# Substitutions in a minibinder against a Clostridium phosphatase

The target was a Clostridium phosphatase, or possibly one domain of it: MTTLYLTRHGETLWNVDKRMQGWGNSPLTDLGIKQAESLSERLKDEVIDVIYSSPIERAYKTAEILKRGRNIDIITHEGLKEIHVGEWEGLTLDEISRSELYGEQLQNYFYNPNKYKPFGGETIDALSERCEKAIKEIITENKEKKILIVTHGIALKMIMMYFMKVTKEEIMKLPVMGQAGLTQIEVYDDNFDIILNNDISHYGRDFTTKGW

The starting design was a 70-residue minibinder: MKRYTAEELERERLQVAREVQAEYYDGDDGEPDVSKMIPEDINQVTARMNLRYPDAHQQLFRLWLREHRR

A model of the two together, with the target as the first chain:
């Protein structure tokens, strides 16, 4: 049995500003660090054999906090990067929604993913394909291990879509998982169980996120 | 070990949705229309439900998954 612990990076400055990040980056906020530390405390007595992280700094920094003092590697995997949003990088949702050029595609991005046409980024299908490939590779290379995976909001949706067997339309309408939220999946040879989905009970009341 | 009926969970979800709507839309206390909520509003409702009712959050997820998985 292989155990997956899946999480999203902690809150960043661009989450607070409601800016699309994609392959861009902004620093973890003080709250983002505390979110990761709360998850780290929650997992302190769990065996973790390996950590996989998106190479993007906000995810890697979160992974470093979650490692604690364990003598294990953090392995970066390009397939765990966030959706590439191209020209939307650094723009607020408000700027995109009001743009004559971009506004229709923002609606497609959230509500009609089959129609979403990126401006220099990735389609939802391209993201789904690389995320599925990444998770399969990680599982195959780490059979019978306990694996911690640190990724991003939309990338995590694609990973969960693979396990949940739901449509792209259905998964894109769901909330993104909480920053440093905990999802646990147990994987068997020909099946899997979702033990926990997006649990944020380690936060405490004052850590409610702002933005997405 | 708290179990909730679907009716109880929907009532709690609607109450949380009213709170989010009132905070984000200048005290609008009208009936929430979940179909018009933007993703940020949905994230706030989910986070509050998760924090307030963590067992209910997992129960809702399992019910949703049963209805939608292929």
């Amino acid at each position: 049995m292989t155990t997956l612990y899946l999480t999203r990076h902690g809150e960043t400055l661009w989450n607070v500003d409601k800016r699309m990040q994609g392959w861009g980056n902004s620093p973890l906020t003080d709250l983002g660090i505390k979110q990761a530390e709360s998850l780290s405390e929650r997992l302190k007595d769990e065996v973790i054999d390996v950590i996989y992280s998106s190479p993007i700094e906000r995810a890697y920094k979160t992974a470093e906090i979650l490692k604690r003092g364990r003598n294990i590697d953090i392995i970066t995997h390009e397939g765990l990067k966030e959706i590439h949003v191209g020209e939307w990088e650094g723009l607020t949702l408000d700027e995109i929604s009001r743009s004559e050029l971009y506004g229709e595609q923002l609606q497609n991005y959230f509500y009609n993913p089959n129609k979403y046409k990126p401006f220099g980024g990735e389609t939802i299908d391209a993201l789904s394909e690389r995320c599925e490939k990444a998770i399969k590779e990680i599982i195959t290379e780490n059979k019978e291990k306990k694996i911690l995976i640190v990724t991003h909001g939309i990338a995590l949706k694609m990973i969960m879509m693979y396990f949940m067997k739901v449509t792209k339309e259905e998964i894109m309408k769901l909330p993104v998982m909480g920053q440093a939220g905990l999802t646990q999946i147990e994987v068997y040879d020909d099946n899997f169980d979702i033990i926990l989905n997006n649990d944020i009970s380690h936060y405490g009341r004052d850590f409610t996120t702002k933005g997405w | 070990m708290k179990r909730y009926t679907a009716e109880e969970l929907e009532r709690e979800r609607l109450q949380v949705a009213r709170e989010v709507q009132a905070e984000y839309y200048d005290g609008d206390d009208g009936e929430p229309d979940v179909s018009k909520m933007i993703p940020e509003d949905i994230n706030q409702v989910t986070a509050r439900m998760n924090l307030r009712y963590p067992d209910a959050h997992q129960q809702l997820f399992r019910l949703w998954l049963r209805e939608h998985r292929r």

All structures and binding effects described here were computed, and none was measured.

The site consisted largely of target loops and a short strand. Binder helix 2 lay against the target's K18, F110, P175 and I200. Binder helix 3 followed the target's backbone from I195 to N198 and covered a hydrophobic patch formed by M164, V166, L174 and I194. Each mutant was made from the running best, initially the starting design, and only improvements were carried forward.

## Q58->N

Q58->N was predicted to leave the binder holding the target less tightly. In helix 3, the glutamine had rested on target L196 and hydrogen-bonded to the backbone of target N197. Asparagine, one methylene shorter, may not have reached as far, but the mutant could not be placed reliably.

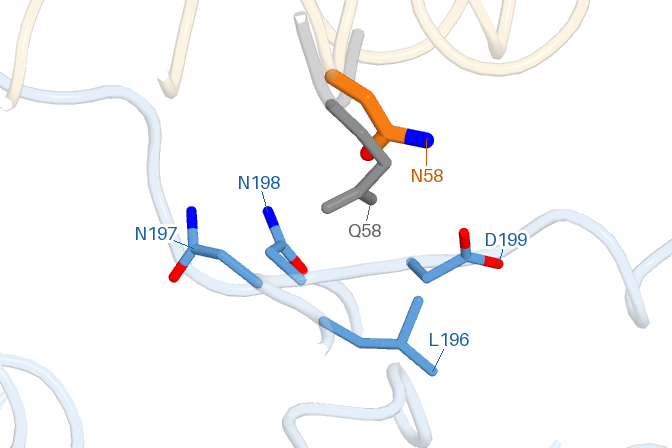
Q58->N, with the old side chain gray, the new one orange, and target L196, N197, N198 and D199 blue. Here and below, any dashes link polar atoms that lie close in one sampled model; the text counts only contacts that most of the models share.

## W64->F

As for W64->F, the binder ended up with worse predicted binding. This helix 3 tryptophan had spread across target M164, V166, E170 and L174. No dependable pose emerged for the mutant, though a smaller ring would plausibly cover less of that patch.

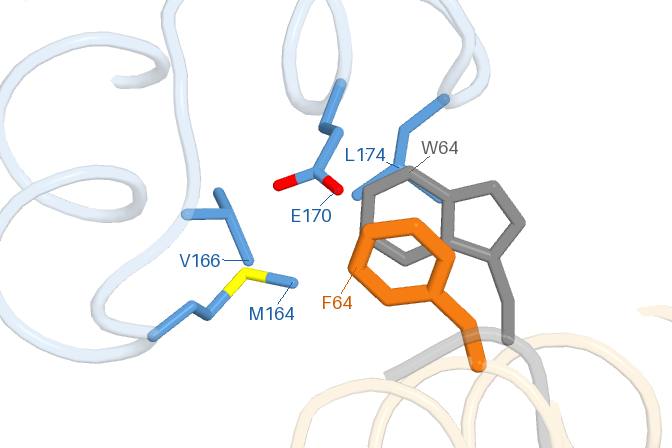
W64->F beside target M164, V166, E170 and L174.

## N43->V

Relative to the running best, N43->V was expected to bind about the same. Valine kept this helix 2 position against target P175 but gave up a hydrogen bond to the backbone of target V176. That bond was apparently dispensable here, or offset by nonpolar packing.

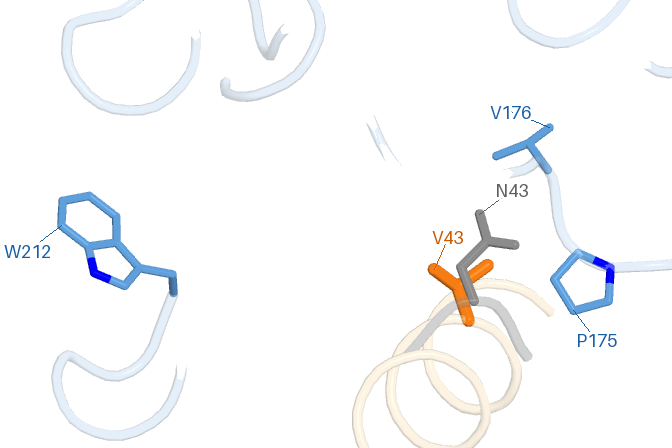
N43->V near target P175, V176 and W212.

## E12->L

E12->L made the design a better predicted binder and was carried forward. Neither side chain at this helix 1 position touched the target consistently. Elsewhere, binder N43 and A47 gained packing against target W212, and binder N50 gained a hydrogen bond to the backbone of target I200. Leucine may have steadied the binder's fold, but the contacts did not establish a cause.

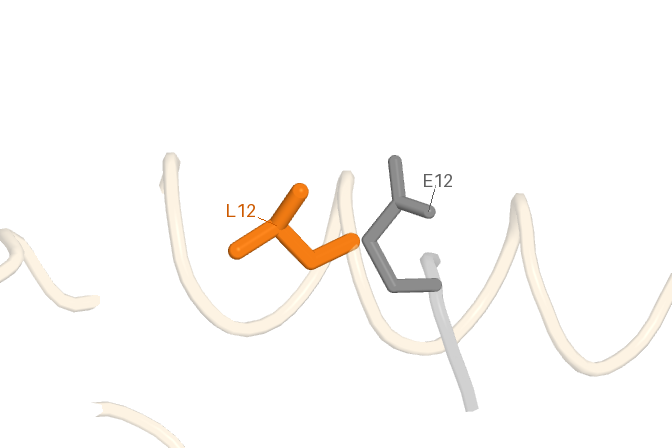
E12->L, with no target residue close enough to draw.

## N50->F

N50->F greatly weakened computed binding. In helix 2, the asparagine had hydrogen-bonded to the backbone of target N198 and I200 while packing against I200. Phenylalanine cannot make those bonds and was probably too bulky so near the backbone, although the mutant's placement remained uncertain.

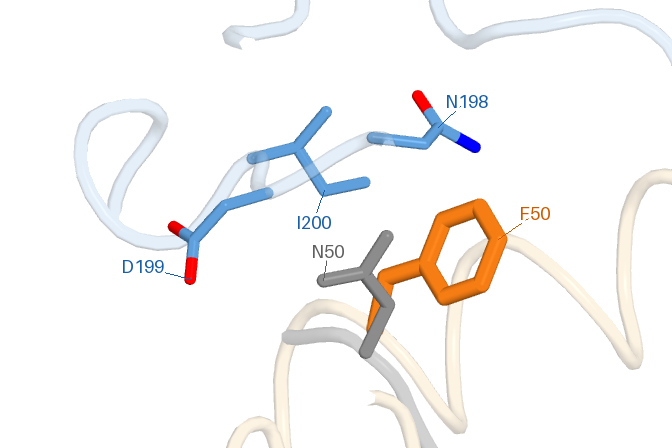
N50->F beside target N198, D199 and I200.

## N50->S

N50->S was predicted to tighten binding, and this mutant became the running best. Serine preserved the hydrogen bonds to target N198 and I200 and the packing on I200, while binder Q44 regained a bond to the backbone of target T209. A compact hydroxyl perhaps served the same partners with less crowding.

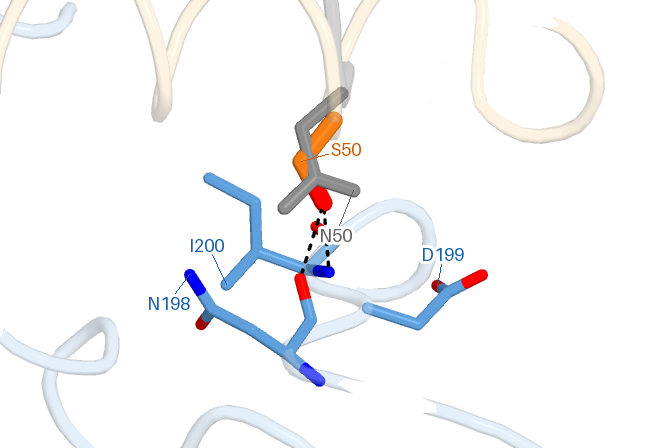
N50->S beside target N198, D199 and I200.

## D26->P and T46->A

With D26->P and T46->A, the binder ended up binding better in the model, and both were carried forward. Binder position 26 lay in a loop without lasting target contact, before or after. In helix 2, alanine rested on target P175 as threonine had, while binder I42 gained contact with P175 and binder N43 lost it. Proline can stiffen a loop and alanine favors helices, but neither substitution was tested alone.

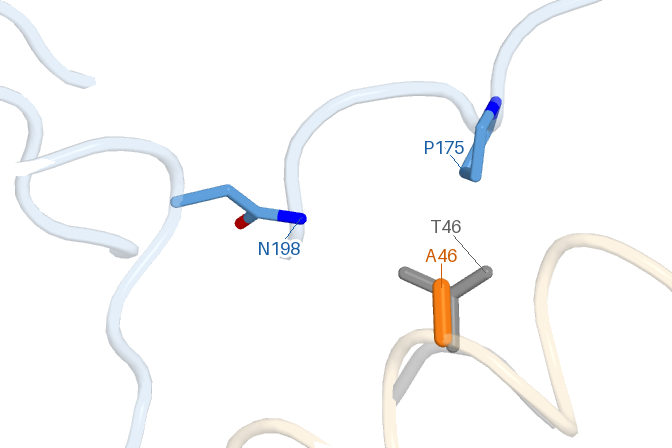
T46->A near target P175 and N198.

## N43->L

Relative to the running best, N43->L was expected to bind worse. Leucine traded the hydrogen bond to target V176 and the packing on target W212 for contact with target P175. Binder L51 picked up target F207, while binder P39 lost target F110. Since valine had been tolerated without that bond, albeit in an earlier design, leucine's size or shape seemed the likelier problem.

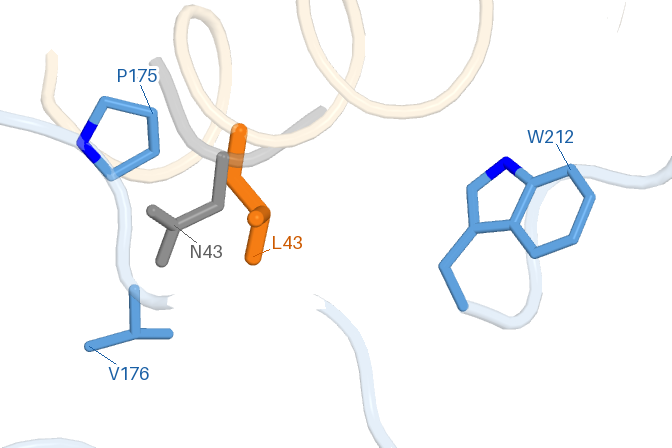
N43->L near target P175, V176 and W212.

## A46->S

A46->S gave a roughly equivalent predicted binder, so alanine stayed. Both side chains lay against target P175, suggesting that either small residue fitted and the hydroxyl added little.

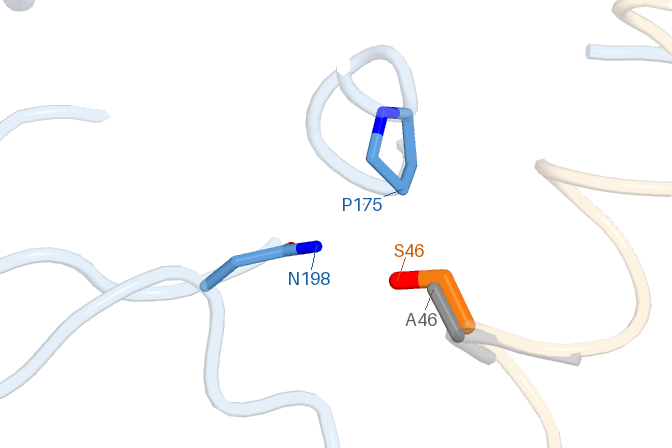
A46->S near target P175 and N198.

## A47->N

A47->N left computed binding much as it was. This helix 2 position switched its packing from target W212 to target I200, and the new contact may simply have compensated for the old.

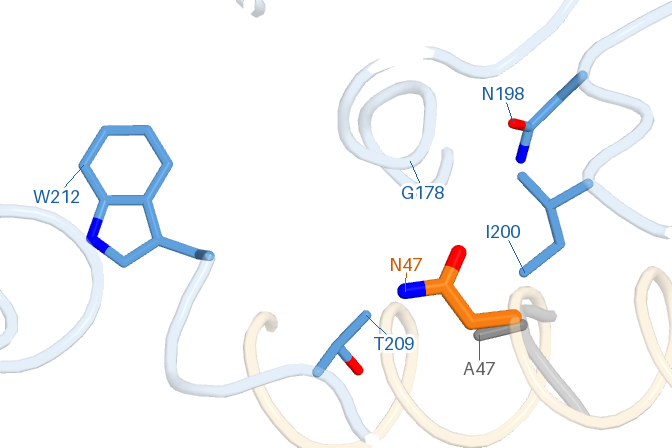
A47->N among target G178, N198, I200, T209 and W212.

## L51->A

After L51->A, the binder was predicted to hold the target about as tightly. Alanine in helix 2 still reached target I200, although binder N43 lost touch with target W212. Leucine's additional bulk apparently contributed little.

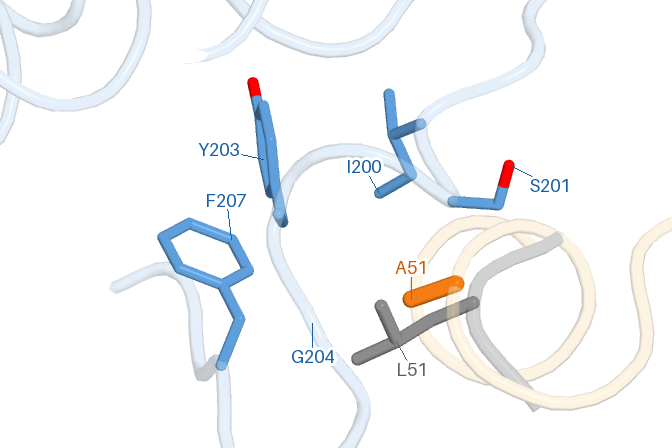
L51->A near target I200, S201, Y203, G204 and F207.

## N43->V and Q58->L

As for N43->V with Q58->L, predicted binding ended up far worse, and the complex could not be modelled with confidence. Binder N43 had bonded to target V176 and touched W212, while binder Q58 had packed on target L196 and N197 and bonded to the N197 backbone. Neither replacement side chain can hydrogen-bond. The earlier tolerance of N43->V cast suspicion on Q58->L, without isolating it.

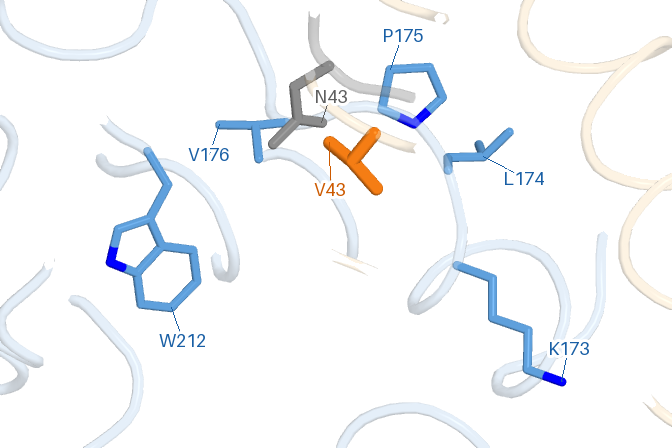
N43->V near target K173, L174, P175, V176 and W212.

## Q58->Y and W64->V

Compared with the running best, Q58->Y with W64->V was expected to bind far worse. No trustworthy pose was obtained. Tyrosine may have fitted poorly where glutamine had bonded to target N197, and valine could hardly span the tryptophan's footprint on target M164, V166, E170 and L174. Their separate costs remained unknown.

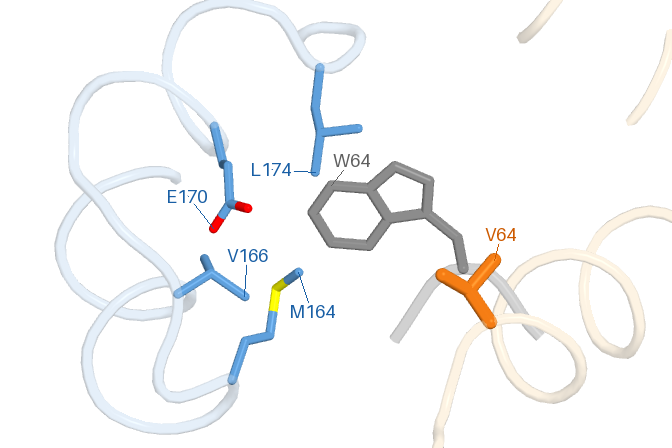
W64->V, laid onto the earlier design's pose, beside target M164, V166, E170 and L174.

## E40->R

E40->R produced an approximately equivalent binder in the prediction. The helix 2 glutamate had packed against target K18 and formed a salt bridge with it, whereas arginine found no regular partner. Salt bridges often contribute little where water competes for the charges, which may have applied here.

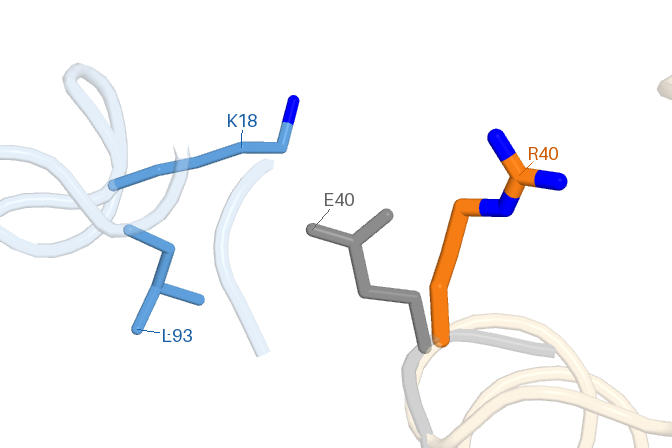
E40->R near target K18 and L93.

## N43->M and A47->K

Together, N43->M and A47->K weakened modelled binding. Methionine stayed against target W212 but lost the hydrogen bond to target V176. Lysine gave up alanine's contact with W212, instead touching target I200 and hydrogen-bonding to target Q179. These longer side chains may have crowded helix 2, though neither could be blamed individually.

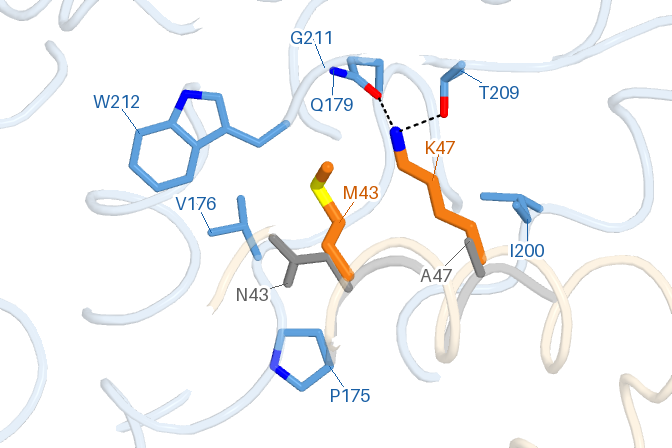
N43->M and A47->K near target P175, V176, Q179, I200 and W212.

## I42->R and A46->S

I42->R with A46->S was predicted to leave binding about as tight. In helix 2, arginine exchanged isoleucine's packing on target P175 for a hydrogen bond to target Y111. Serine kept alanine's contact with P175, and binder N43 regained its own. Since A46->S alone had been neutral, the arginine looked like an even trade.

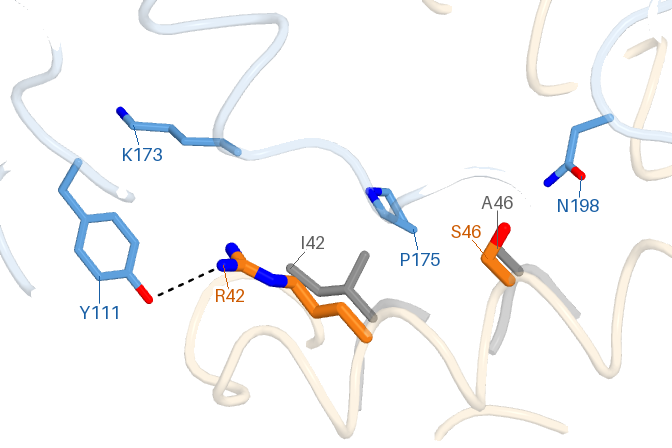
I42->R and A46->S near target Y111, K173, P175 and N198.

## L65->M

With L65->M, the binder ended up binding about as well in the model. Methionine in helix 3 lay on target M164 as leucine had, consistent with their similar size and hydrophobicity. Binder R70 lost its backbone-to-backbone hydrogen bond with target K165 at no evident cost.

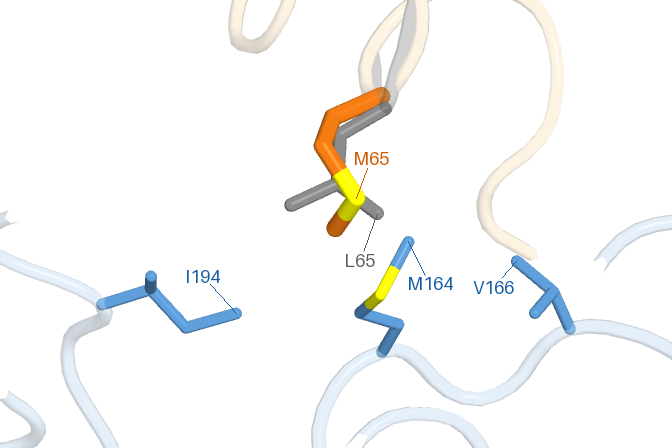
L65->M beside target M164, V166 and I194.

## A47->N and S50->N

Relative to the running best, A47->N with S50->N was expected to bind worse. Binder position 47 lost target W212 and only grazed target G178 and I200. Binder N50 retained serine's bonds to target N198 and I200 and its packing on I200. Even so, S50->N was the likelier cause, because it reversed an earlier improvement and A47->N alone had been neutral.

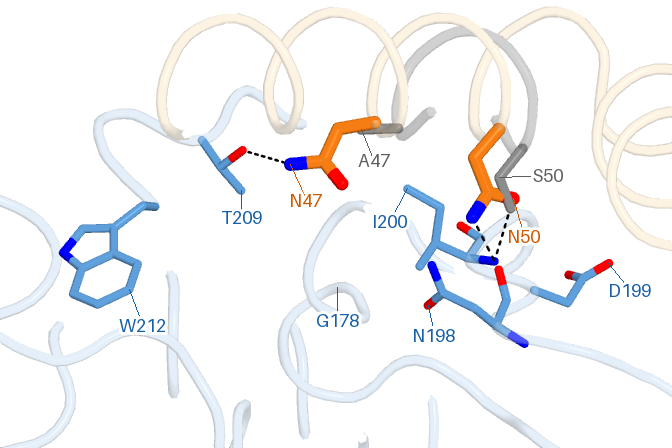
S50->N and A47->N near target G178, N198, D199, I200, T209 and W212.

## The overall best: E12->L, D26->P, T46->A and N50->S

The overall best had a confidently modelled interface and was predicted to bind far better than the start: MKRYTAEELERLRLQVAREVQAEYYPGDDGEPDVSKMIPEDINQVAARMSLRYPDAHQQLFRLWLREHRR

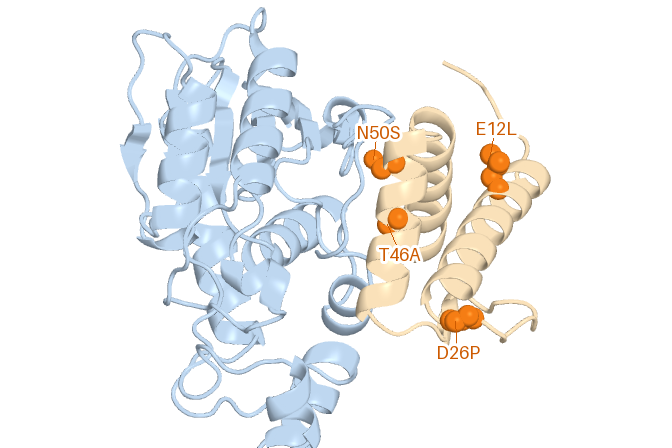
The whole final complex, with the target pale blue, the binder pale orange, and side chains differing from the start as orange spheres.

## What this target wants from a binder

The predictions favored hydrogen bonds to the target's backbone around N197 to I200, together with broad hydrophobic cover near target M164. At binder position 50, serine did better than asparagine and phenylalanine did far worse. Binder position 58 preferred glutamine's long polar side chain, and position 64 the large ring of tryptophan, since every mutant replacing either fared worse. Binder H57, F61 and R62 also lined this surface but were never varied.

Near target P175 and W212, the predictions favored compact residues at binder positions 43, 46 and 47, and argued against leucine at 43 or methionine there paired with lysine at 47. Binder positions 40, 42, 51 and 65 tolerated the substitutions tried. Away from the interface, the favored binder carried leucine at 12 and proline at 26, the latter tested only alongside T46->A.